Substitutions in a minibinder against a Mycobacteriales exopolyphosphatase

A loop proline, with two phenylalanines nearby, was the landmark of this site on the exopolyphosphatase/guanosine-5'-triphosphate, 3'-diphosphate pyrophosphatase from Mycobacteriales. All structures and binding effects described here were computed, not measured.

Target sequence: MPVSDADLETMRSQLGRPPRGALEVSYRTPDGQPAVVKTAPTLPDGTPFPTLYYLTDQRLTAEASRLEVAGVMRTMQARLGEDAELAADYRAAHEHYLAERNAIDDLGTDFSGGGMPDRVKCLHVLIAYALAEGPDRVRLGTEAVALAVENNPGLSGTAIPADWPTSASLGTSVAAASSPRE

Starting minibinder, 68 residues: DEFEEDFEKLKKQLEQAKSDEEKEKLIKKFMEKYKGKLTPKARRELALFIIDQGLPELLDYAIDNYFP

A model of the two together, with the target as the first chain:
Amino acid sequence: MPVSDADLETMRSQLGRPPRGALEVSYRTPDGQPAVVKTAPTLPDGTPFPTLYYLTDQRLTAEASRLEVAGVMRTMQARLGEDAELAADYRAAHEHYLAERNAIDDLGTDFSGGGMPDRVKCLHVLIAYALAEGPDRVRLGTEAVALAVENNPGLSGTAIPADWPTSASLGTSVAAASSPRE
Amino acid sequence: DEFEEDFEKLKKQLEQAKSDEEKEKLIKKFMEKYKGKLTPKARRELALFIIDQGLPELLDYAIDNYFP
């Protein structure tokens, strides 16, 4: 999706600054807001910038931060060490991220983002990636989006697609399977 | 070539850094010294270095606060 002047102005307001190297809006919310921007790997001034998909919607960045504060990254990190299928998904997501970025411009680094392939270090990056490419691309990002909806049901059908997989459907709804008091 | 000499010192300091927090502090101190004085070449070198350290949030901060 090419970036319109209206989208640039909206993202300026969302970020408190112009979006860096905006190539296209990769995800627009059901309620019409740009929410993930695809960023040039080399910015106009020549600065390398590794983040391919950048989260701009303030509702989503707030939820990403809440999940990080709640310790979700530590739980996800532990699961990578215990679940070979999840670890394989995460490594494939890492390799795909690099391939997409390198197709635009090769930075000469194997750093992708979010801590991929071995760490979980930024849910903002993983949520942006999952929303940009769909729920089958990066399982931990997909799970993070589902947790955001679980924590804030009002995001369903507004900031997040109403048909996004639920934590229950993903088999990860520990909070939903647990007592409401957690 | 004061920048290059200081940058080599920074690289050596980071070899001894024990945490991402310590690395971030050292890099921020370096950037503060060169605030408003970074050539385009220096910005590119510093940016690639920050990326190679695995500190992309620090790069966001640097672009906003130390790169023109």

In the starting model, the binder's third helix rested Arg44, Ala47, Leu48 and Ile51 against that proline, target Pro48. Its fourth helix covered target Phe49 and Phe111 and formed salt bridges with target Arg20. Each variant was built on and compared with the baseline, meaning the best design up to that point. Substitutions always refer to the binder.

1. G54V and F67N altered two binder loop residues: Gly54 had grazed target Phe111, and Phe67 had rested on target Thr47. The pair was predicted to impair binding severely. The model could not place the binder reliably, so there were no new contacts to interpret. Valine may have strained a turn suited to glycine, or the aromatic ring may have been missed.

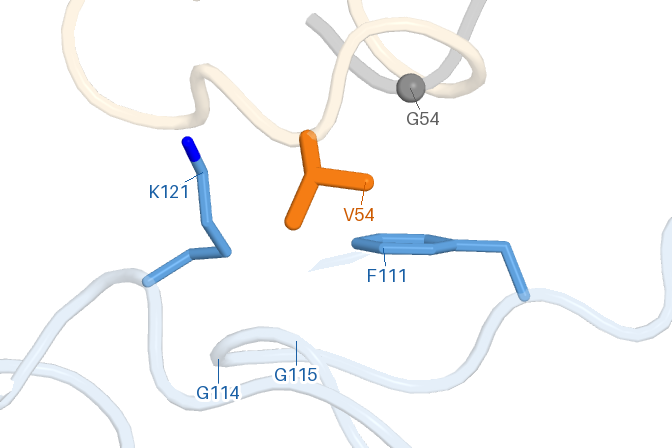
G54V near target Phe111, Gly114, Gly115 and Lys121, with the old residue in gray, the new in orange and the target's residues in blue. These views use one predicted model apiece and draw its polar contacts as dashes; a bond that most other predictions lack is treated as absent in the text.

2. D60E lengthened an acidic side chain in the fourth helix, where Asp60 had touched target Phe49 and held target Arg20 by a salt bridge and a backbone hydrogen bond. This variant was far superior by the score and became the baseline. Glu60 paired with both target Arg17 and Arg20, hydrogen bonded to target Tyr54, and lay against Arg20, Phe49 and Tyr54. The extra methylene probably let the carboxylate reach its polar partners more comfortably while the carbon chain stayed on the aromatic rings.

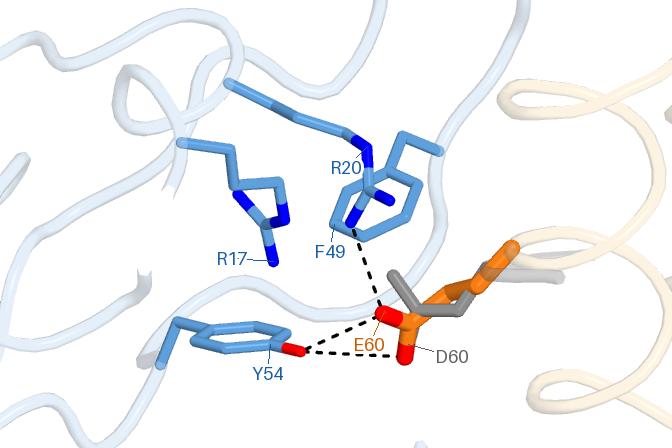
D60E with target Arg17, Arg20, Phe49 and Tyr54.

3. L48W put tryptophan in the third helix, where Leu48 had leaned on target Pro48. It was predicted to impair binding greatly. The indole kept that contact and added target Leu107 and Thr109. Other contacts shifted in both directions, and the losses included the hydrogen bond from binder Asp52 to Thr109 and the salt bridge from binder Glu60 to target Arg17. The bulky ring may have nudged the binder out of a better fit.

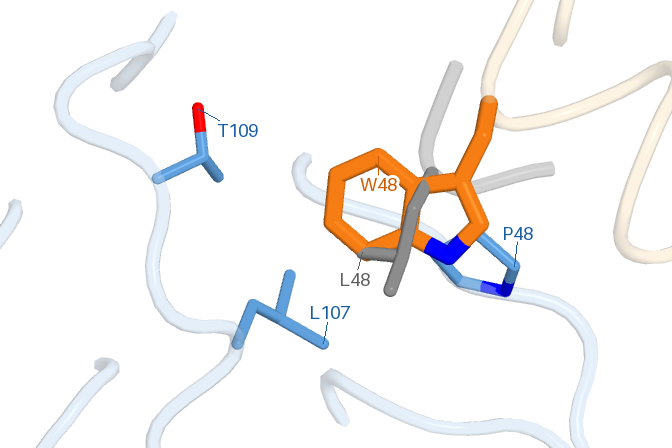
L48W with target Pro48, Leu107 and Thr109.

4. L48W came next with E60D, changing both the leucine on target Pro48 and the glutamate that engaged target Arg17, Arg20, Phe49 and Tyr54. By the score, the combination was far inferior. Trp48 again reached target Leu107 and Thr109, and binder Asp52 again lost its hydrogen bond. Asp60 retained both salt bridges and the Tyr54 contacts but no longer packed against Arg20 or Phe49. Tryptophan alone had already been costly, so the shorter acid's share was unclear.

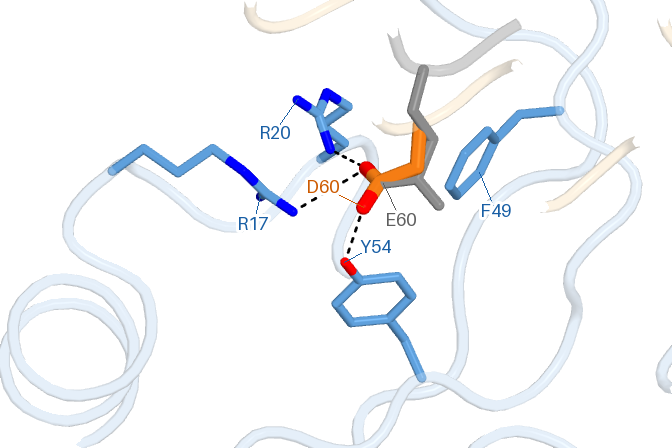
E60D with target Arg17, Arg20, Phe49 and Tyr54.

5. P40A and Q53N replaced two third-helix residues that had no consistent contact with the target. Predicted binding was essentially unchanged, and the baseline stood. Neither Ala40 nor Asn53 found a partner, which probably explained the tolerance.

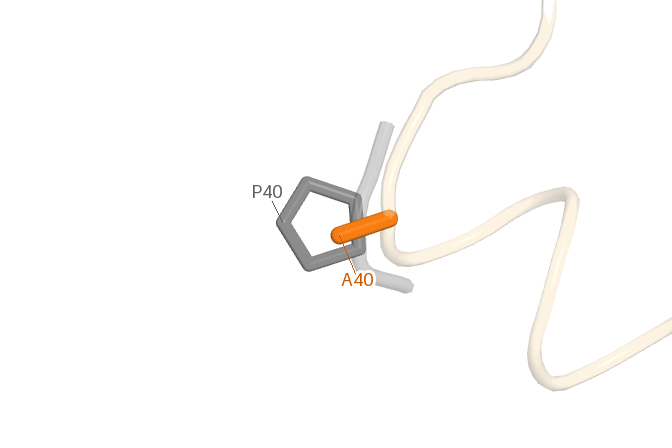
P40A, with no target residue near enough to be drawn.

6. D52Y and L59V removed an aspartate hydrogen bonded to target Thr109 and a leucine lying on target Phe49. Together they were predicted to impair binding sharply. Tyr52 only brushed target Phe111, Val59 touched target Pro50, and binder Glu60 stopped packing against target Arg20. The missing hydrogen bond or the shorter, less helix-friendly valine could each have contributed.

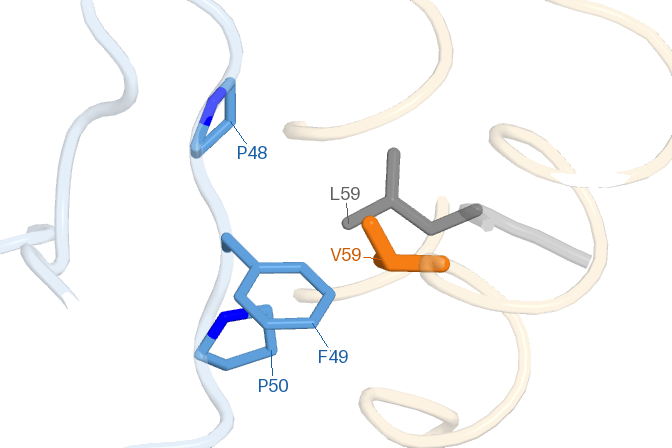
L59V with target Pro48, Phe49 and Pro50.

7. D52A and E60D shortened two binder acids, one bonded to target Thr109 and the other bridging target Arg17 and Arg20. The result was far inferior by the score. Ala52 made no lasting contact, while Asp60 kept target Arg20, Phe49 and Tyr54 but lost Arg17. This fitted the earlier preference for glutamate at binder position 60 and left the cost of the alanine unresolved.

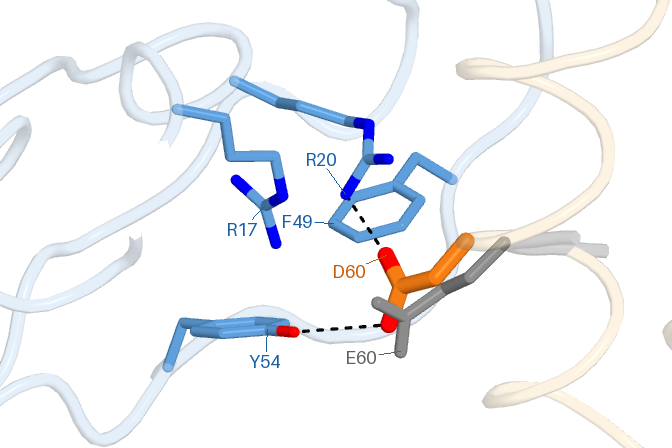
E60D beside target Arg17, Arg20, Phe49 and Tyr54.

8. A47E introduced an acid where the small Ala47 had sat against target Pro48. This single substitution was predicted to impair binding heavily. Glu47 touched target Thr47 and Pro48, and binder Arg43 gained bonds to target Asp45 and Thr47, but binder Phe67 lost its hold on Thr47. A long, charged side chain was probably hard to accommodate and to strip of water in a space that suited a methyl group.

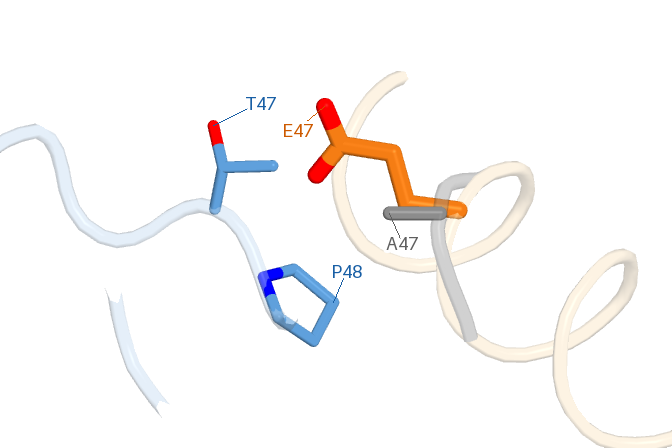
A47E with target Thr47 and Pro48.

9. R43Y and D52L exchanged two charged residues for more hydrophobic ones. Arg43 had made marginal contact with target Asp45, and Asp52 had hydrogen bonded to target Thr109. The variant proved much inferior by the score. Tyr43 had no stable partner, and Leu52 merely skimmed Thr109. A leucine side chain cannot hydrogen bond, which offered a plausible reason, although the two effects were not separated.

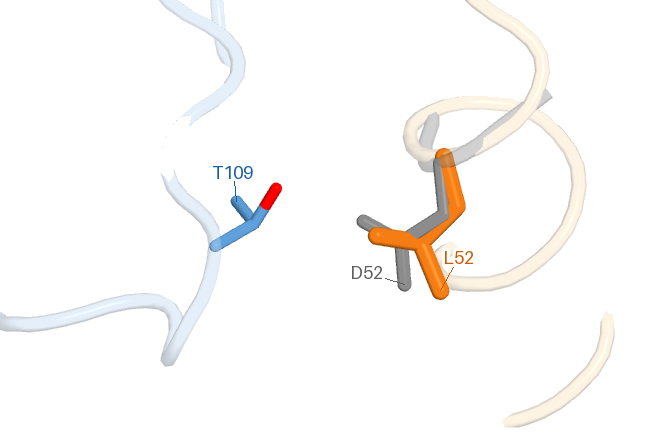
D52L with target Thr109.

10. L59W and E60Q changed neighbors in the fourth helix: the leucine on target Phe49 and the glutamate paired with target Arg17 and Arg20. They were predicted to impair binding by a wide margin. Trp59 reached target Thr47 and hydrogen bonded to the backbone of target Pro48. Gln60 stayed on target Phe49 and Tyr54 without either salt bridge, and binder Ile51, Pro56 and Phe67 each lost packing. Both the missing charge and the added bulk were likely contributors.

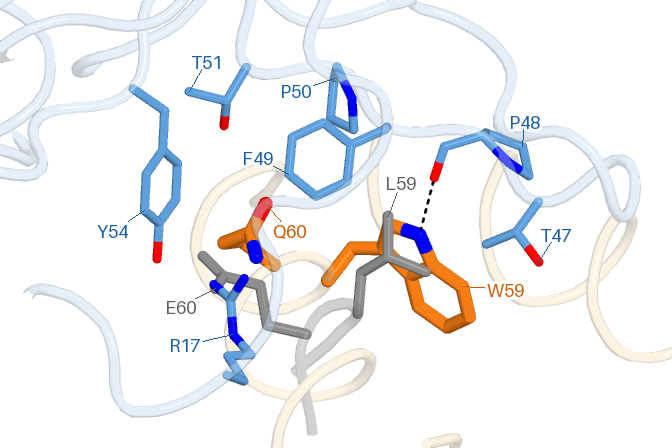
E60Q and L59W with target residues including Arg17, Thr47, Pro48, Phe49 and Tyr54.

11. R43E reversed a charge lying just within reach of target Asp45, while A47G removed the methyl group resting on target Pro48. This variant was inferior by the score. Glu43 now placed a negative charge near Asp45, and Gly47 hardly reached Pro48. Repulsion, lost packing and glycine's tendency to loosen a helix were all reasonable explanations.

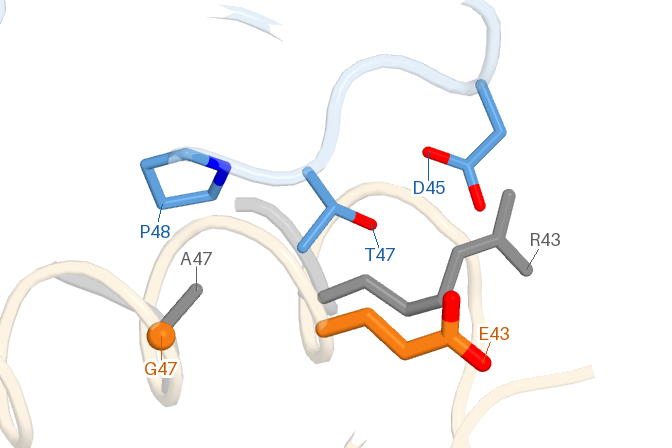
A47G and R43E with target Asp45, Thr47 and Pro48.

12. I51V trimmed an isoleucine spanning target Pro48, Pro50 and Phe111, and E60R reversed the charge facing target Arg17 and Arg20. The substitutions were predicted to impair binding drastically, and no dependable arrangement of the complex emerged. An arginine facing two others would be expected to repel them, but the smaller valine could also have mattered.

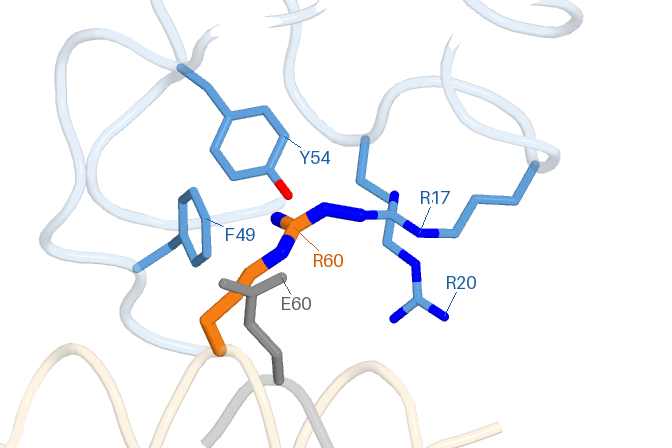
E60R with target Arg17, Arg20, Phe49 and Tyr54.

13. D52E extended the acid bonded to target Thr109, and P56D replaced a fourth-helix proline that had lain on target Phe111. The pair was predicted to impair binding. Glu52 only grazed Thr109 and Phe111. Asp56 hydrogen bonded to the backbone of target Gly114 but gave up the packing on Phe111. Elsewhere, binder Gly54 gained a backbone hydrogen bond with target Lys121, and binder Glu57 approached the similarly charged target Glu68. The new bonds apparently did not repay what was lost.

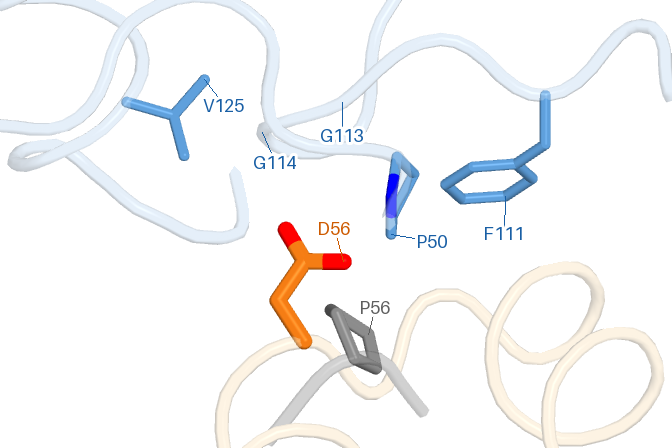
P56D with target Pro50, Phe111, Gly113, Gly114 and Val125.

14. D52E was then made alone, at the aspartate that hydrogen bonded to target Thr109. It was about level with the baseline by the score and was not carried forward. Glu52 preserved the bond, suggesting that either acid could serve. It also pointed to P56D, alone or in combination, as the source of the previous variant's decline.

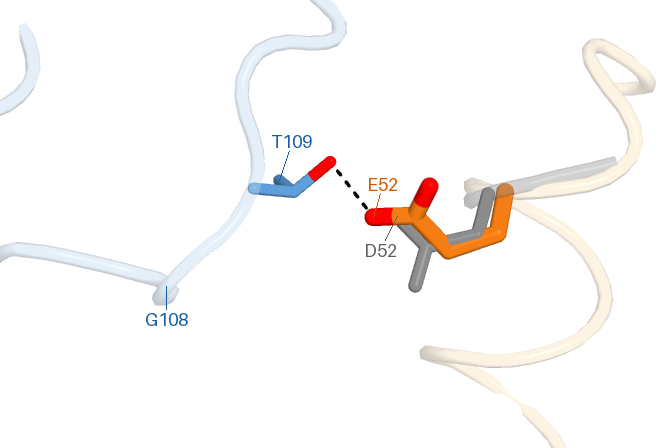
D52E with target Gly108 and Thr109.

15. D1S and P56E replaced the binder's first residue, which had no regular target contact, and the proline on target Phe111. They were predicted to improve binding, and both entered the baseline. Ser1 still had no steady partner, whereas Glu56 packed against target Phe111 and Gly113 and hydrogen bonded to the backbone of target Gly114. Binder Asp20 gained a salt bridge to target Arg119, and binder Gly54 a backbone hydrogen bond with target Lys121. Unlike aspartate, glutamate seemed long enough to cover the ring and reach the backbone at once. That made P56E the likelier cause, though it was never tested alone.

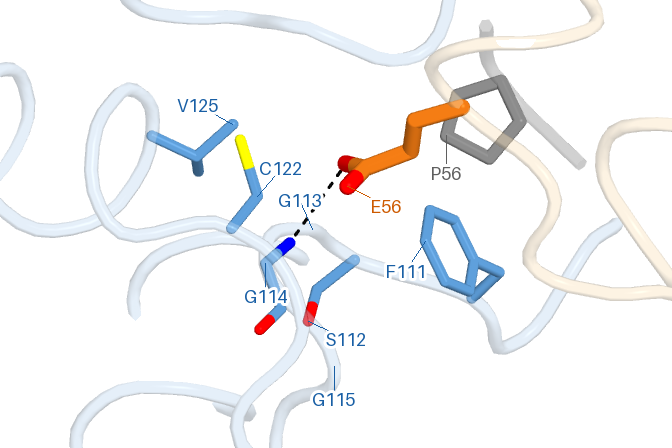
P56E with target residues including Phe111, Gly113 and Gly114.

16. D20Q and E60L neutralized two binder acids. Asp20, in the second helix, had paired with target Arg119 and Lys121, while Glu60 had bonded to target Arg17, Arg20 and Tyr54. Against the new baseline, this variant was far inferior by the score. Gln20 made no persistent contact, and binder Gly54 lost its bond with Lys121. Leu60 still lay on target Arg20 and Phe49 but formed no polar bonds. Packing alone apparently could not make up for losing charge pairs at both patches.

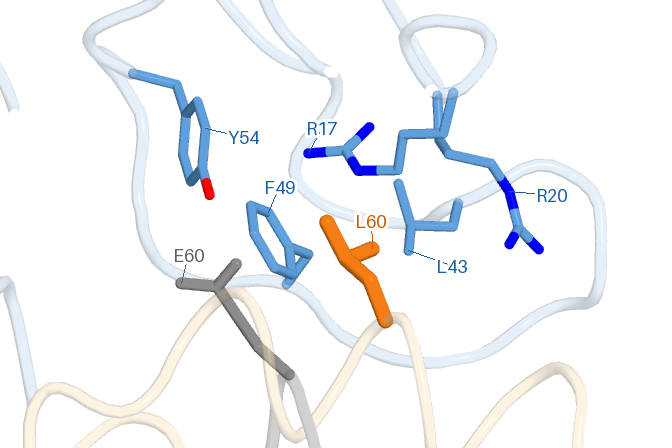
E60L with target Arg17, Arg20, Leu43, Phe49 and Tyr54.

17. L48W was repeated on the updated baseline, again replacing the leucine against target Pro48. It was predicted to impair binding greatly here too. Trp48 spread onto target Leu107 and Thr109, while binder Asp52 lost Thr109, binder Glu60 lost target Arg17, and binder Arg44 moved from target Pro48 to Gly46. The recurring losses supported the inference that the large ring disturbed the surrounding interface.

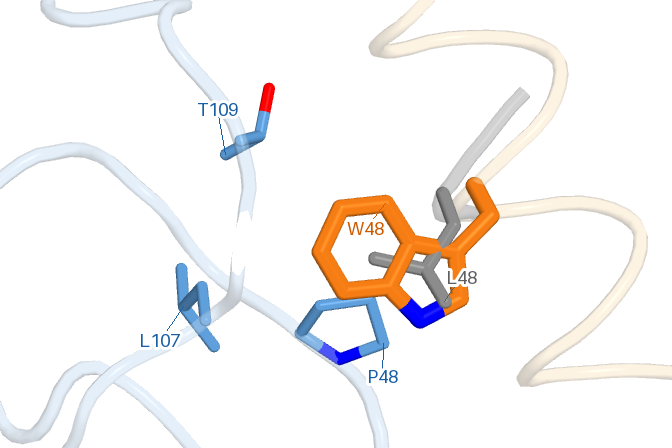
L48W beside target Pro48, Leu107 and Thr109.

The best design overall was variant 15, carrying D1S, P56E and D60E. It was far superior to the starting design by the score, and its interface was predicted with confidence.

Final sequence: SEFEEDFEKLKKQLEQAKSDEEKEKLIKKFMEKYKGKLTPKARRELALFIIDQGLEELLEYAIDNYFP

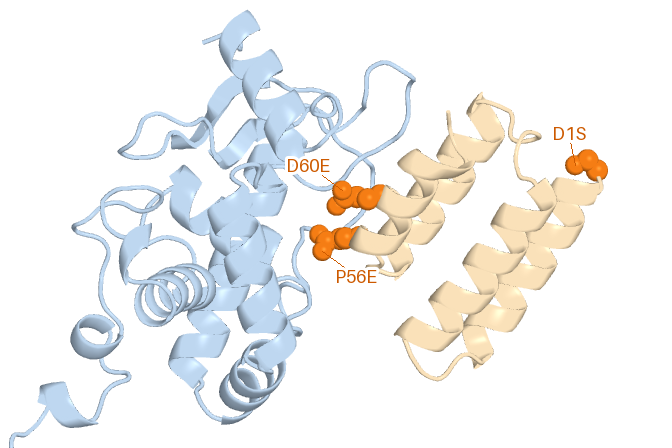
The final complex, with the target in pale blue, the binder in pale orange and the side chains that differ from the start as orange spheres.

The predictions favored a close-fitting nonpolar center bordered by acids. The clearest preference was for glutamate at binder position 60, which joined target Arg17, Arg20 and Tyr54 while covering Phe49. Glutamate also appeared to suit position 56, beside target Phe111 and Gly114, and either acid served at position 52, opposite target Thr109. Binder Asp20 and Asp64 supplied further salt bridges, though neither was tested in isolation.

At the center, the models preferred binder Ala47 to glutamate and Leu48 to tryptophan against target Pro48. Binder Ile51, Leu59, Ile63 and Phe67 completed the hydrophobic cover of the target loop from Thr47 to Pro50. The predictions argued against adding bulk or charge beside Pro48, even when it created contacts. On the less direct evidence of paired substitutions, they also argued against neutralizing or reversing binder Glu60, removing the hydrogen bond at position 52, resizing Leu59 or replacing the loop residue Gly54.